Scientist: The binder covers a mostly helical surface on a MerR family transcriptional regulator from Actinocatenispora, where aromatic and aliphatic side chains lie among basic ones.

The target is: MTELLDIAEVARRSGVSASALRFYERKGLLEADARHGLRRAYRPEVLARLARIRAAQTAGFTLRQIAEILADRPADAALRRLLRDQATTIDAQIERLTEIRDGLRHATTCRHQPLSTCPHFLAAGTDAHR

The starting nanobody is: QVQLVESGGGLVQAGGSLRLSCAASGRTFGISGYGWFRQAPGKEREFVAVVDWAQDFIDYAHSVKGRFTISRDNAKNTVYLQMNSLKPEDTAVYYCAVTLPGGFLMQYDYWGQGTQVTVSS

Predicted structure:
């Protein structure tokens, strides 16, 4: 027997509000179980789908792109390019955060006073800002 | 880690227009979208409009459909609310809000301090 979840139980388990669940269903990113007609009941797989939507949003994809990523069809060359380009964008952010982390570590042993005179202290982007 | 600053509020006569702006700063990577909410004196805060960061998904409260338009400028990290055909019942403090990184639309974690809109009859 398949366990079905009402919208309140989905919200509790997923941490996604009922209003957000209704919005995403209206936009075609979620699907209620069709066998129950007018009652909003969900298969447990909805929890995994919400987790994937959350992860894709964290990765910076648009909701339209997420619909394509999660579509029940093989990825084409355009989708693969999209994924690759976003990974490149994330690489740039990792580099920026790495510079910030390194600057903070340097500051723990830096002899400059005040620290604002240190060329390595929180200096990311200052070379571009002339 | 996200700061929001609303502007553009003020006093306007019924039938008039205002354009609200909300500038976001700080860590904006991964934000799914922006929302506008409002709170009239003695009432609970209510939803007004929502837009995702790519402007693919937009929605409005029934009471403002056809009169208000939400939009955003990704280069400036700014969201706008164009309010036309204003009515006295639109009088409220208007707040902008953003999702957490990876958060869902209609579910907001960072809020601005608000801007007053007063519509006189």
């Amino acid at each position: 027997m398949t366990e079905l979840l009402d919208i309140a139980e989905v919200a509790r388990r997923s941490g996604v509000s009922a209003s957000a669940l209704r919005f995403y269903e209206r936009k075609g990113l979620l699907e209620a179980d069709a066998r129950h007609g007018l009652r909003r009941a969900y298969r447990p797989e909805v929890l995994a789908r919400l987790a994937r939507i959350r992860a894709a949003q964290t990765a910076g994809f648009t909701l339209r792109q997420i619909a394509e990523i999660l579509a029940d069809r093989p990825a084409d060359a355009a989708l693969r390019r999209l994924l690759r380009d976003q990974a490149t964008t994330i690489d740039a952010q990792i580099e920026r955060l790495t510079e910030i982390r390194d600057g903070l570590r340097h500051a723990t042993t830096c002899r400059h006073q005040p620290l604002s005179t240190c060329p390595h202290f929180l200096a990311a982007g200052t070379d571009a800002h002339r | 880690q996200v700061q929001l600053v609303e502007s553009g509020g003020g006093l306007v006569q019924a039938g008039g227009s205002l354009r609200l702006s909300c500038a976001a700063s700080g860590r904006t990577f991964g934000i799914s979208g922006y929302g506008w909410f409002r709170q009239a004196p003695g009432k609970e805060r209510e939803f007004v409009a929502v837009v995702d960061w790519a402007q693919d998904f937009i929605d409005y409260a029934h009471s403002v459909k056809g009169r208000f338009t939400i939009s955003r400028d990704n280069a400036k990290n700014t969201v706008y609310l164009q309010m036309n055909s204003l009515k006295p019942e639109d009088t409220a403090v208007y707040y902008c809000a953003v999702t957490l990184p990876g958060g869902f639309l209609m579910q907001y974690d960072y809020w601005g301090q608000g801007t007053q809109v007063t519509v006189s009859s």

Colleague: All structures and binding effects here come from computation, not measurement. Numbering runs sequentially along each chain, without an antibody scheme. Each mutant is compared with the template, the best design so far.

Scientist: In the binder's CDR3, P101 has no steady contact, while L105 rests on target F23 and L63 and makes a backbone hydrogen bond to Y24. Does binding rise after P101L+L105I?

Colleague: No, predicted binding falls sharply, and no reliable pose emerges. Proline may shape the loop, but the two replacements aren't separated.

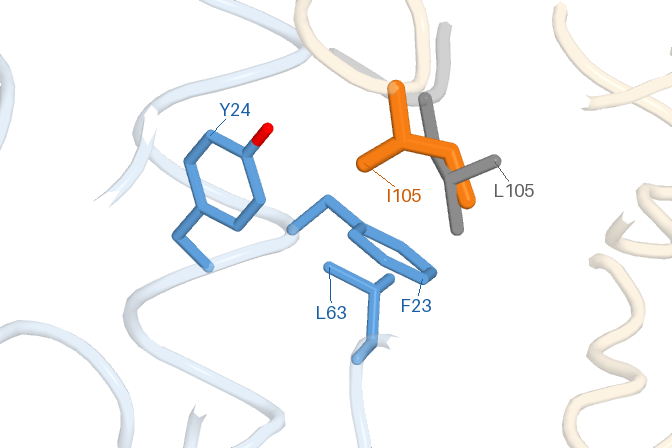
L105I beside target F23, Y24 and L63, with the old side chain gray, the new orange and target residues blue. Dashes in these pictures mark polar contacts in a single prediction; the description keeps to bonds found in a majority of the models.

Scientist: Binder M106 lies against target A20 and F23. Does M106G weaken or strengthen the association?

Colleague: It weakens it in the prediction. Glycine probably sacrifices nonpolar contact and loosens the loop.

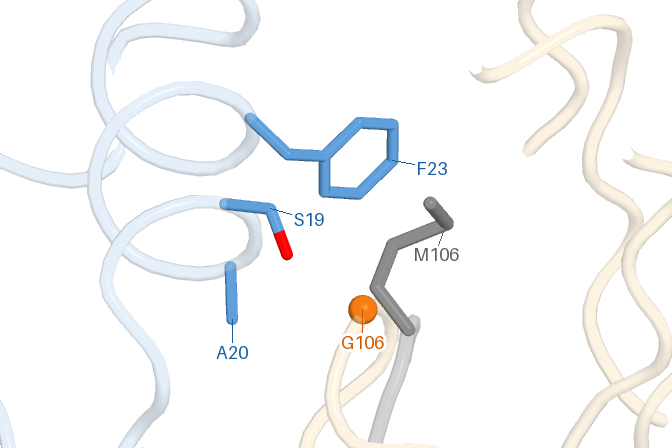
M106G near target S19, A20 and F23.

Scientist: In CDR2, D59 touches target F23 and forms a salt bridge with R26. Tell me whether D59E+P101L, again replacing the noncontacting proline, improves affinity.

Colleague: No, predicted affinity drops. P101L is common to two losses, making it a suspect, though unproven.

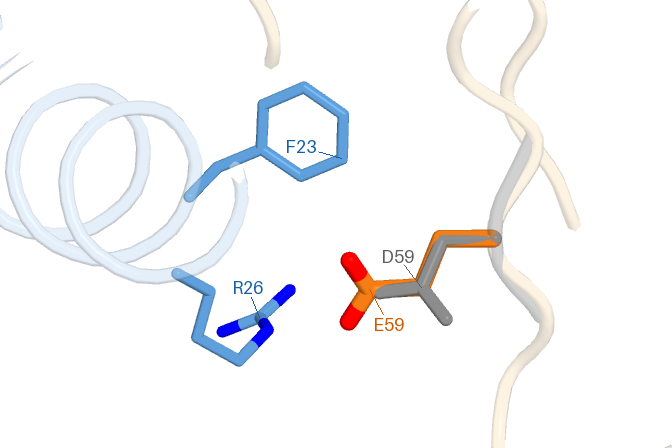
D59E overlaid on the template's pose, near target F23 and R26.

Scientist: Binder L105 and M106 both meet target F23. True or false: L105M+M106I changes binding very little.

Colleague: False; modelled binding deteriorates greatly. Both stay hydrophobic, which suggests that shape matters too.

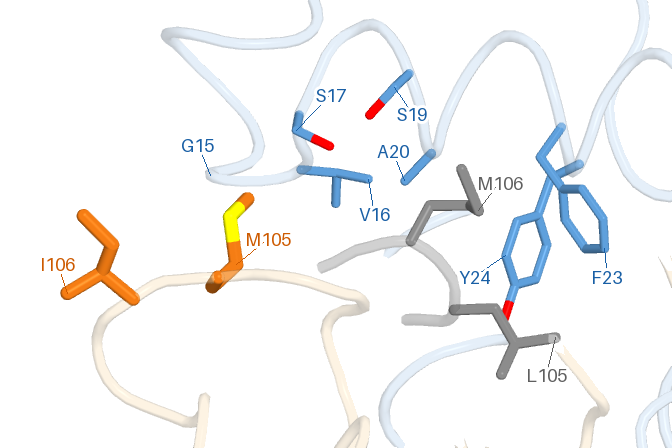
L105M+M106I overlaid on the template's pose, near target A20, F23 and Y24.

Scientist: What's the outcome of L105N+M106Q, at that same pair against target F23?

Colleague: A large predicted reduction. Polar amides probably cover the aromatic ring poorly and are costly to bury.

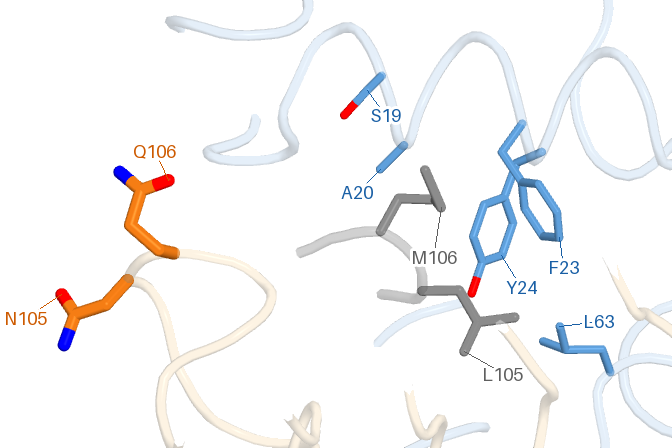
L105N+M106Q overlaid on the template's pose, near target A20, F23 and L63.

Scientist: Binder D52 grazes target L63, and G103 makes a backbone hydrogen bond to target Q57. Determine whether binding rises after D52E+G103L.

Colleague: No, computed binding falls steeply. Added bulk at either position could crowd the interface.

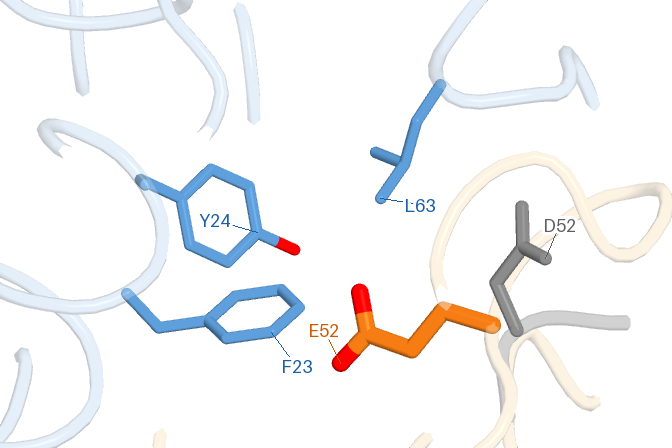
D52E overlaid on the template's pose, near target F23, Y24 and L63.

Scientist: S32 in CDR1 hardly reaches target Q57, while binder L105 sits on target F23 and L63. Does S32N+L105I weaken or strengthen the association?

Colleague: It is predicted to strengthen it, and this mutant becomes the template. N32 hydrogen-bonds to target Q57. I105 nestles against target F23 and Y24, keeping the backbone bond to Y24. Asparagine's longer reach may help, as may isoleucine's fit, but neither earns sole credit. Evidently isoleucine can be accommodated, which adds to the suspicion of P101L.

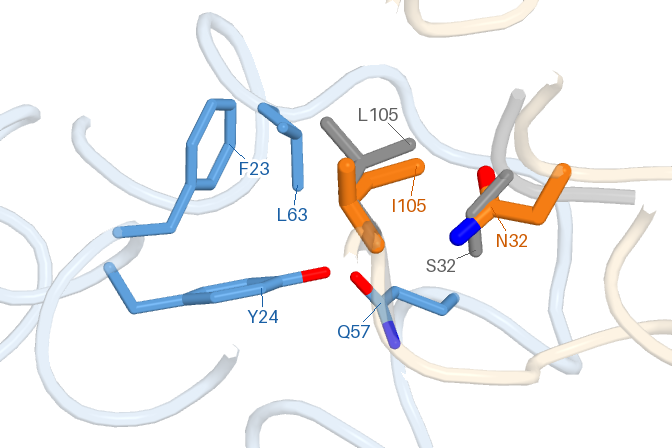
S32N+L105I with target F23, Y24, Q57 and L63.

Scientist: Binder F57 contacts target F23, K27 and L63. Binder F104 sits among target V16, Y24, L50, I53 and R54. True or false: F57K+F104L changes binding very little.

Colleague: False; predicted binding deteriorates severely. Leucine may underfill that largely hydrophobic pocket, and lysine may be repelled by target K27.

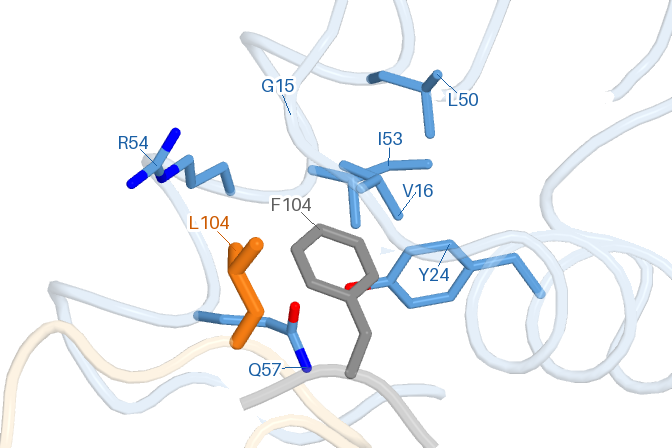
F104L among target V16, Y24, L50, I53 and R54.

Scientist: What's the outcome of D59G+F104Y, which replaces the binder's salt-bridge partner for target R26 and the pocket phenylalanine?

Colleague: A large reduction in expected binding. Glycine cannot pair with arginine, and tyrosine's hydroxyl may suit the pocket poorly.

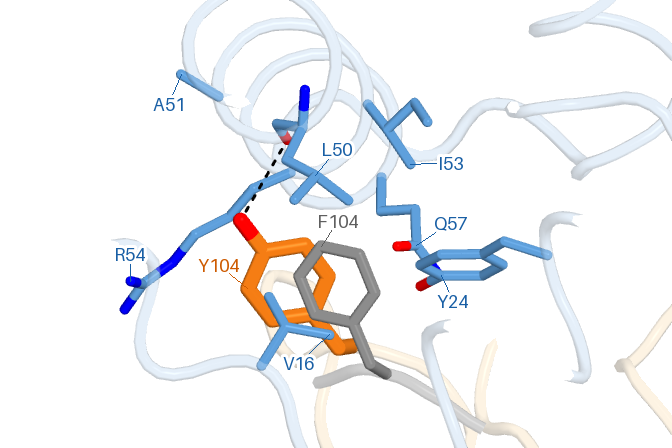
F104Y among target V16, Y24, L50, I53 and R54.

Scientist: Binder Q107 lies on target V16 and S17 and hydrogen-bonds to the backbone of G15 and S17. Does F104W+Q107L, also changing the pocket residue, improve affinity?

Colleague: No, modelled affinity drops sharply. Tryptophan may be oversized, and leucine's side chain cannot make glutamine's hydrogen bonds.

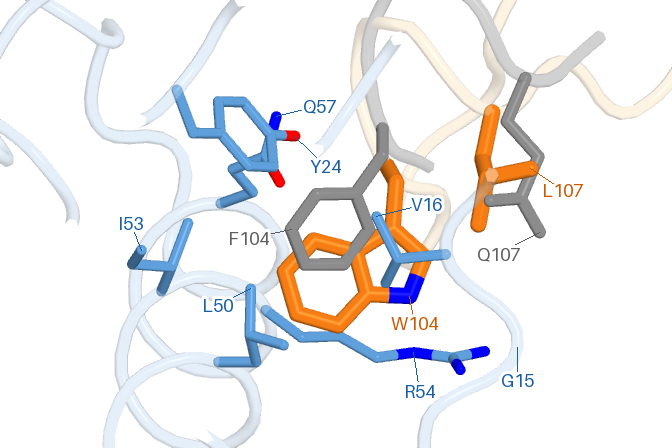
F104W+Q107L near target G15, V16, Y24 and I53.

Scientist: Binder D52 only brushes target L63. Determine whether binding rises after D52G.

Colleague: No, predicted binding falls a long way. That faint contact doesn't explain it; perhaps aspartate supports the shape of CDR2.

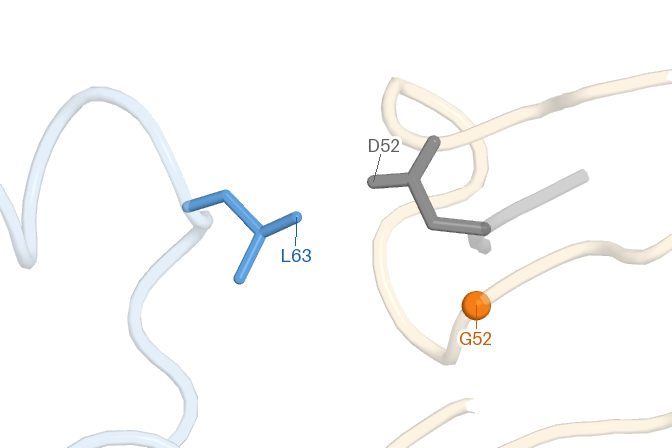
D52G beside target L63.

Scientist: Binder D56 forms a salt bridge with target R64, and binder F104 occupies the pocket. Does D56S+F104Q weaken or strengthen the association?

Colleague: It greatly weakens the computed association. Losing the charge pair, putting an amide in the pocket, or both could be responsible.

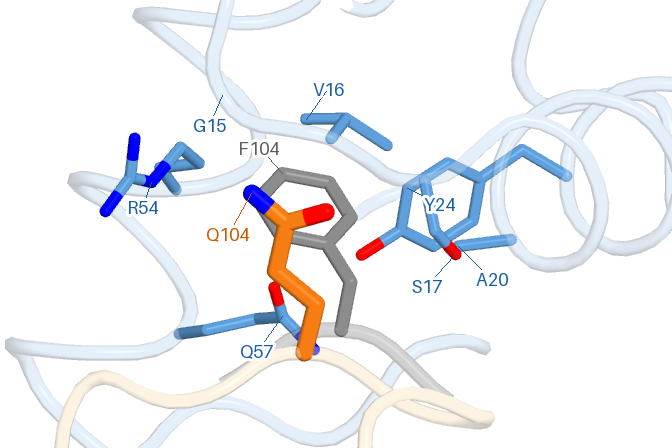
F104Q near target V16, Y24 and R54.

Scientist: Binder V50 touches target F23, and binder D59 pairs with target R26. Tell me whether V50T+D59E improves affinity.

Colleague: Yes, predicted affinity improves, and both replacements join the template. T50 still touches F23. E59 rests on target F23 and K27 and forms salt bridges with both R26 and K27, although binder N32 loses its bond to Q57. Glutamate's extra length plausibly lets it reach both bases, but threonine may contribute too.

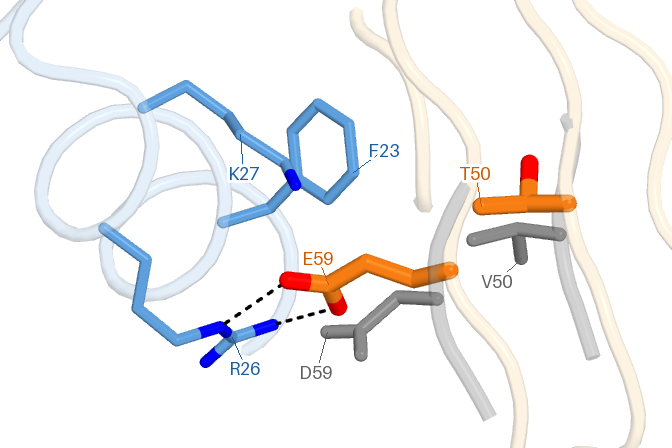
V50T+D59E with target F23, R26 and K27.

Scientist: Binder T50 meets target F23, and binder D52 skims target L63. True or false: T50K+D52N changes binding very little.

Colleague: False; modelled binding deteriorates greatly. Lysine may be too long to fit here, or position 52 may need its charge.

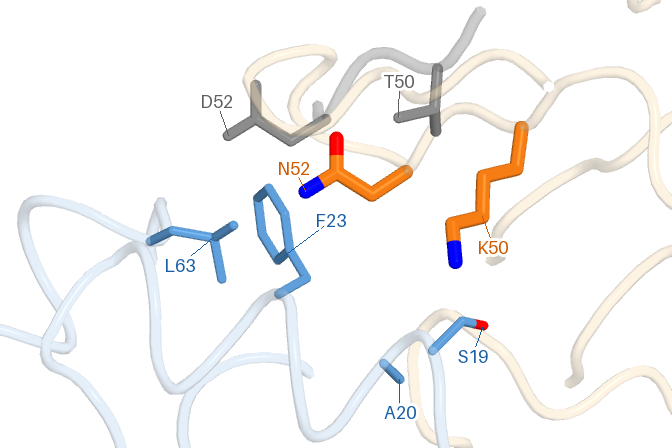
T50K+D52N near target A20, F23 and L63.

Scientist: Binder A54, in CDR2, rests against target T62. What's the outcome of A54G?

Colleague: A predicted improvement, so it enters the template. G54 scarcely contacts T62, but binder W53 now meets target F61, and binder N32 lies against target Q57 with its hydrogen bond restored. Binder G102 loses its backbone bond to Q57. Removing the methyl group may let the loops settle more favorably.

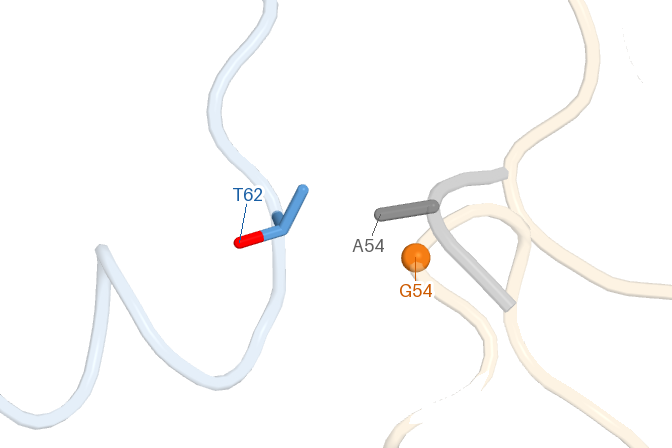
A54G beside target T62.

Scientist: Binder G54 and I58 lightly brush target T62 and K27, respectively. Does binding rise after G54R+I58V?

Colleague: No, it falls sharply in the prediction. Arginine may crowd the loop, though valine's effect isn't separated.

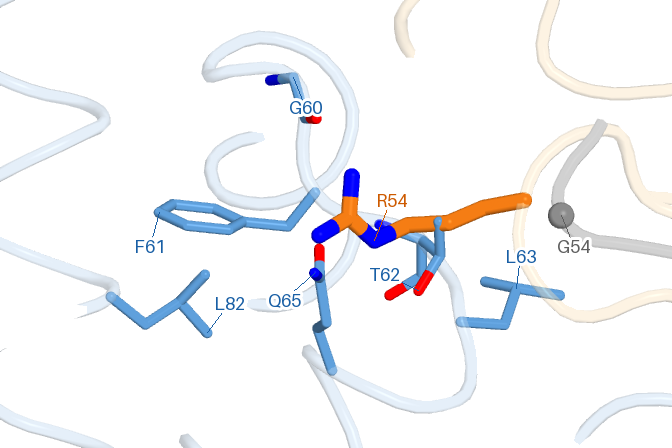
G54R overlaid on the template's pose, near target F61, T62 and L63.

Scientist: Binder D52 now sits against target L63, while binder G54 just reaches target T62. Does D52Y+G54N weaken or strengthen the association?

Colleague: It is expected to weaken it greatly. Both replacements add bulk, which may distort CDR2.

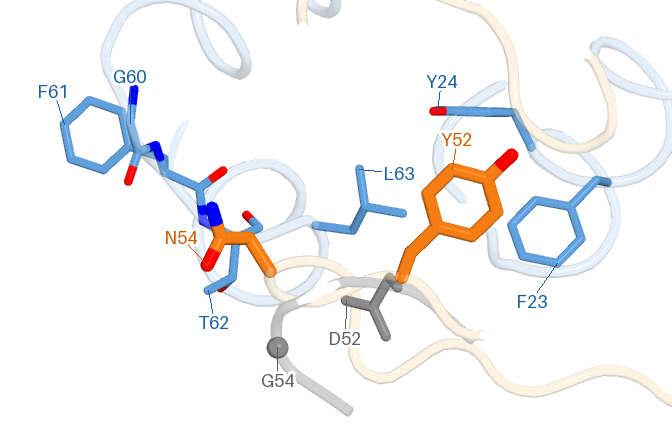
D52Y+G54N overlaid on the template's pose, near target F23, T62 and L63.

Scientist: Binder T50 contacts target F23, and binder Q107 bonds to the target backbone at G15 and S17. Does T50N+Q107L improve affinity?

Colleague: No, computed affinity drops steeply. Both mutants containing Q107L fare badly, hinting that those hydrogen bonds matter, but asparagine may also fit F23 poorly.

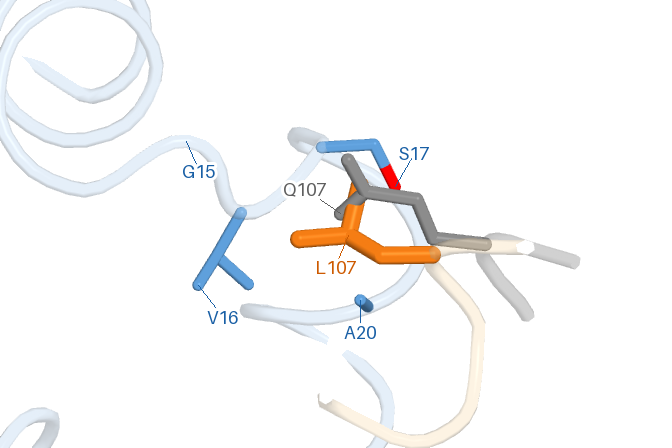
Q107L near target G15, V16 and S17.

Scientist: Which design is best overall?

Colleague: The one carrying S32N+V50T+A54G+D59E+L105I. It is predicted to bind far better than the start, with moderate confidence in its interface.

Its sequence is: QVQLVESGGGLVQAGGSLRLSCAASGRTFGINGYGWFRQAPGKEREFVATVDWGQDFIEYAHSVKGRFTISRDNAKNTVYLQMNSLKPEDTAVYYCAVTLPGGFIMQYDYWGQGTQVTVSS

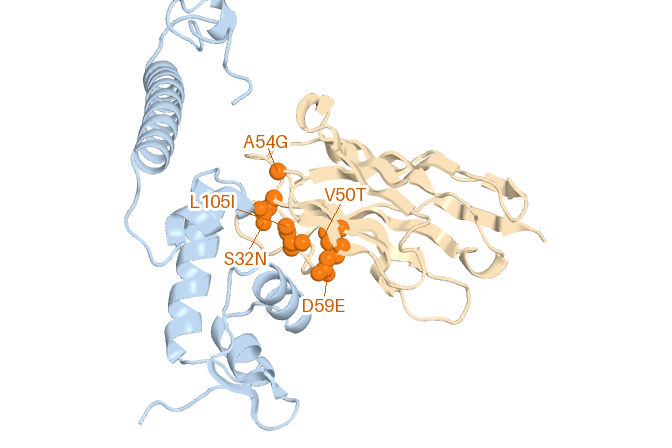
The final complex, with the target pale blue, the binder pale orange and side chains that differ from the start as orange spheres.

Scientist: What does this target want from a binder?

Colleague: The predictions favor a closely fitted hydrophobic center. Binder F104 fills the pocket around target Y24 and I53, while binder F57, I105, M106 and a compact T50 cover target F23. Around that center, they favor acids facing the target's bases: E59 with R26 and K27, and D56 with R64. The binder's amides supply hydrogen bonds, N32 to target Q57 and Q107 to the target backbone. Glycine at binder position 54 is favored, with neighboring W53 against target F61 and T62.

They argue against reducing binder D52 or M106 to glycine, since each replacement loses on its own. Less directly, because the evidence comes from paired replacements, they favor keeping P101, G103, F104 and Q107, and avoiding bulk at 54, lysine at 50 or 57, and polar side chains at 105 and 106.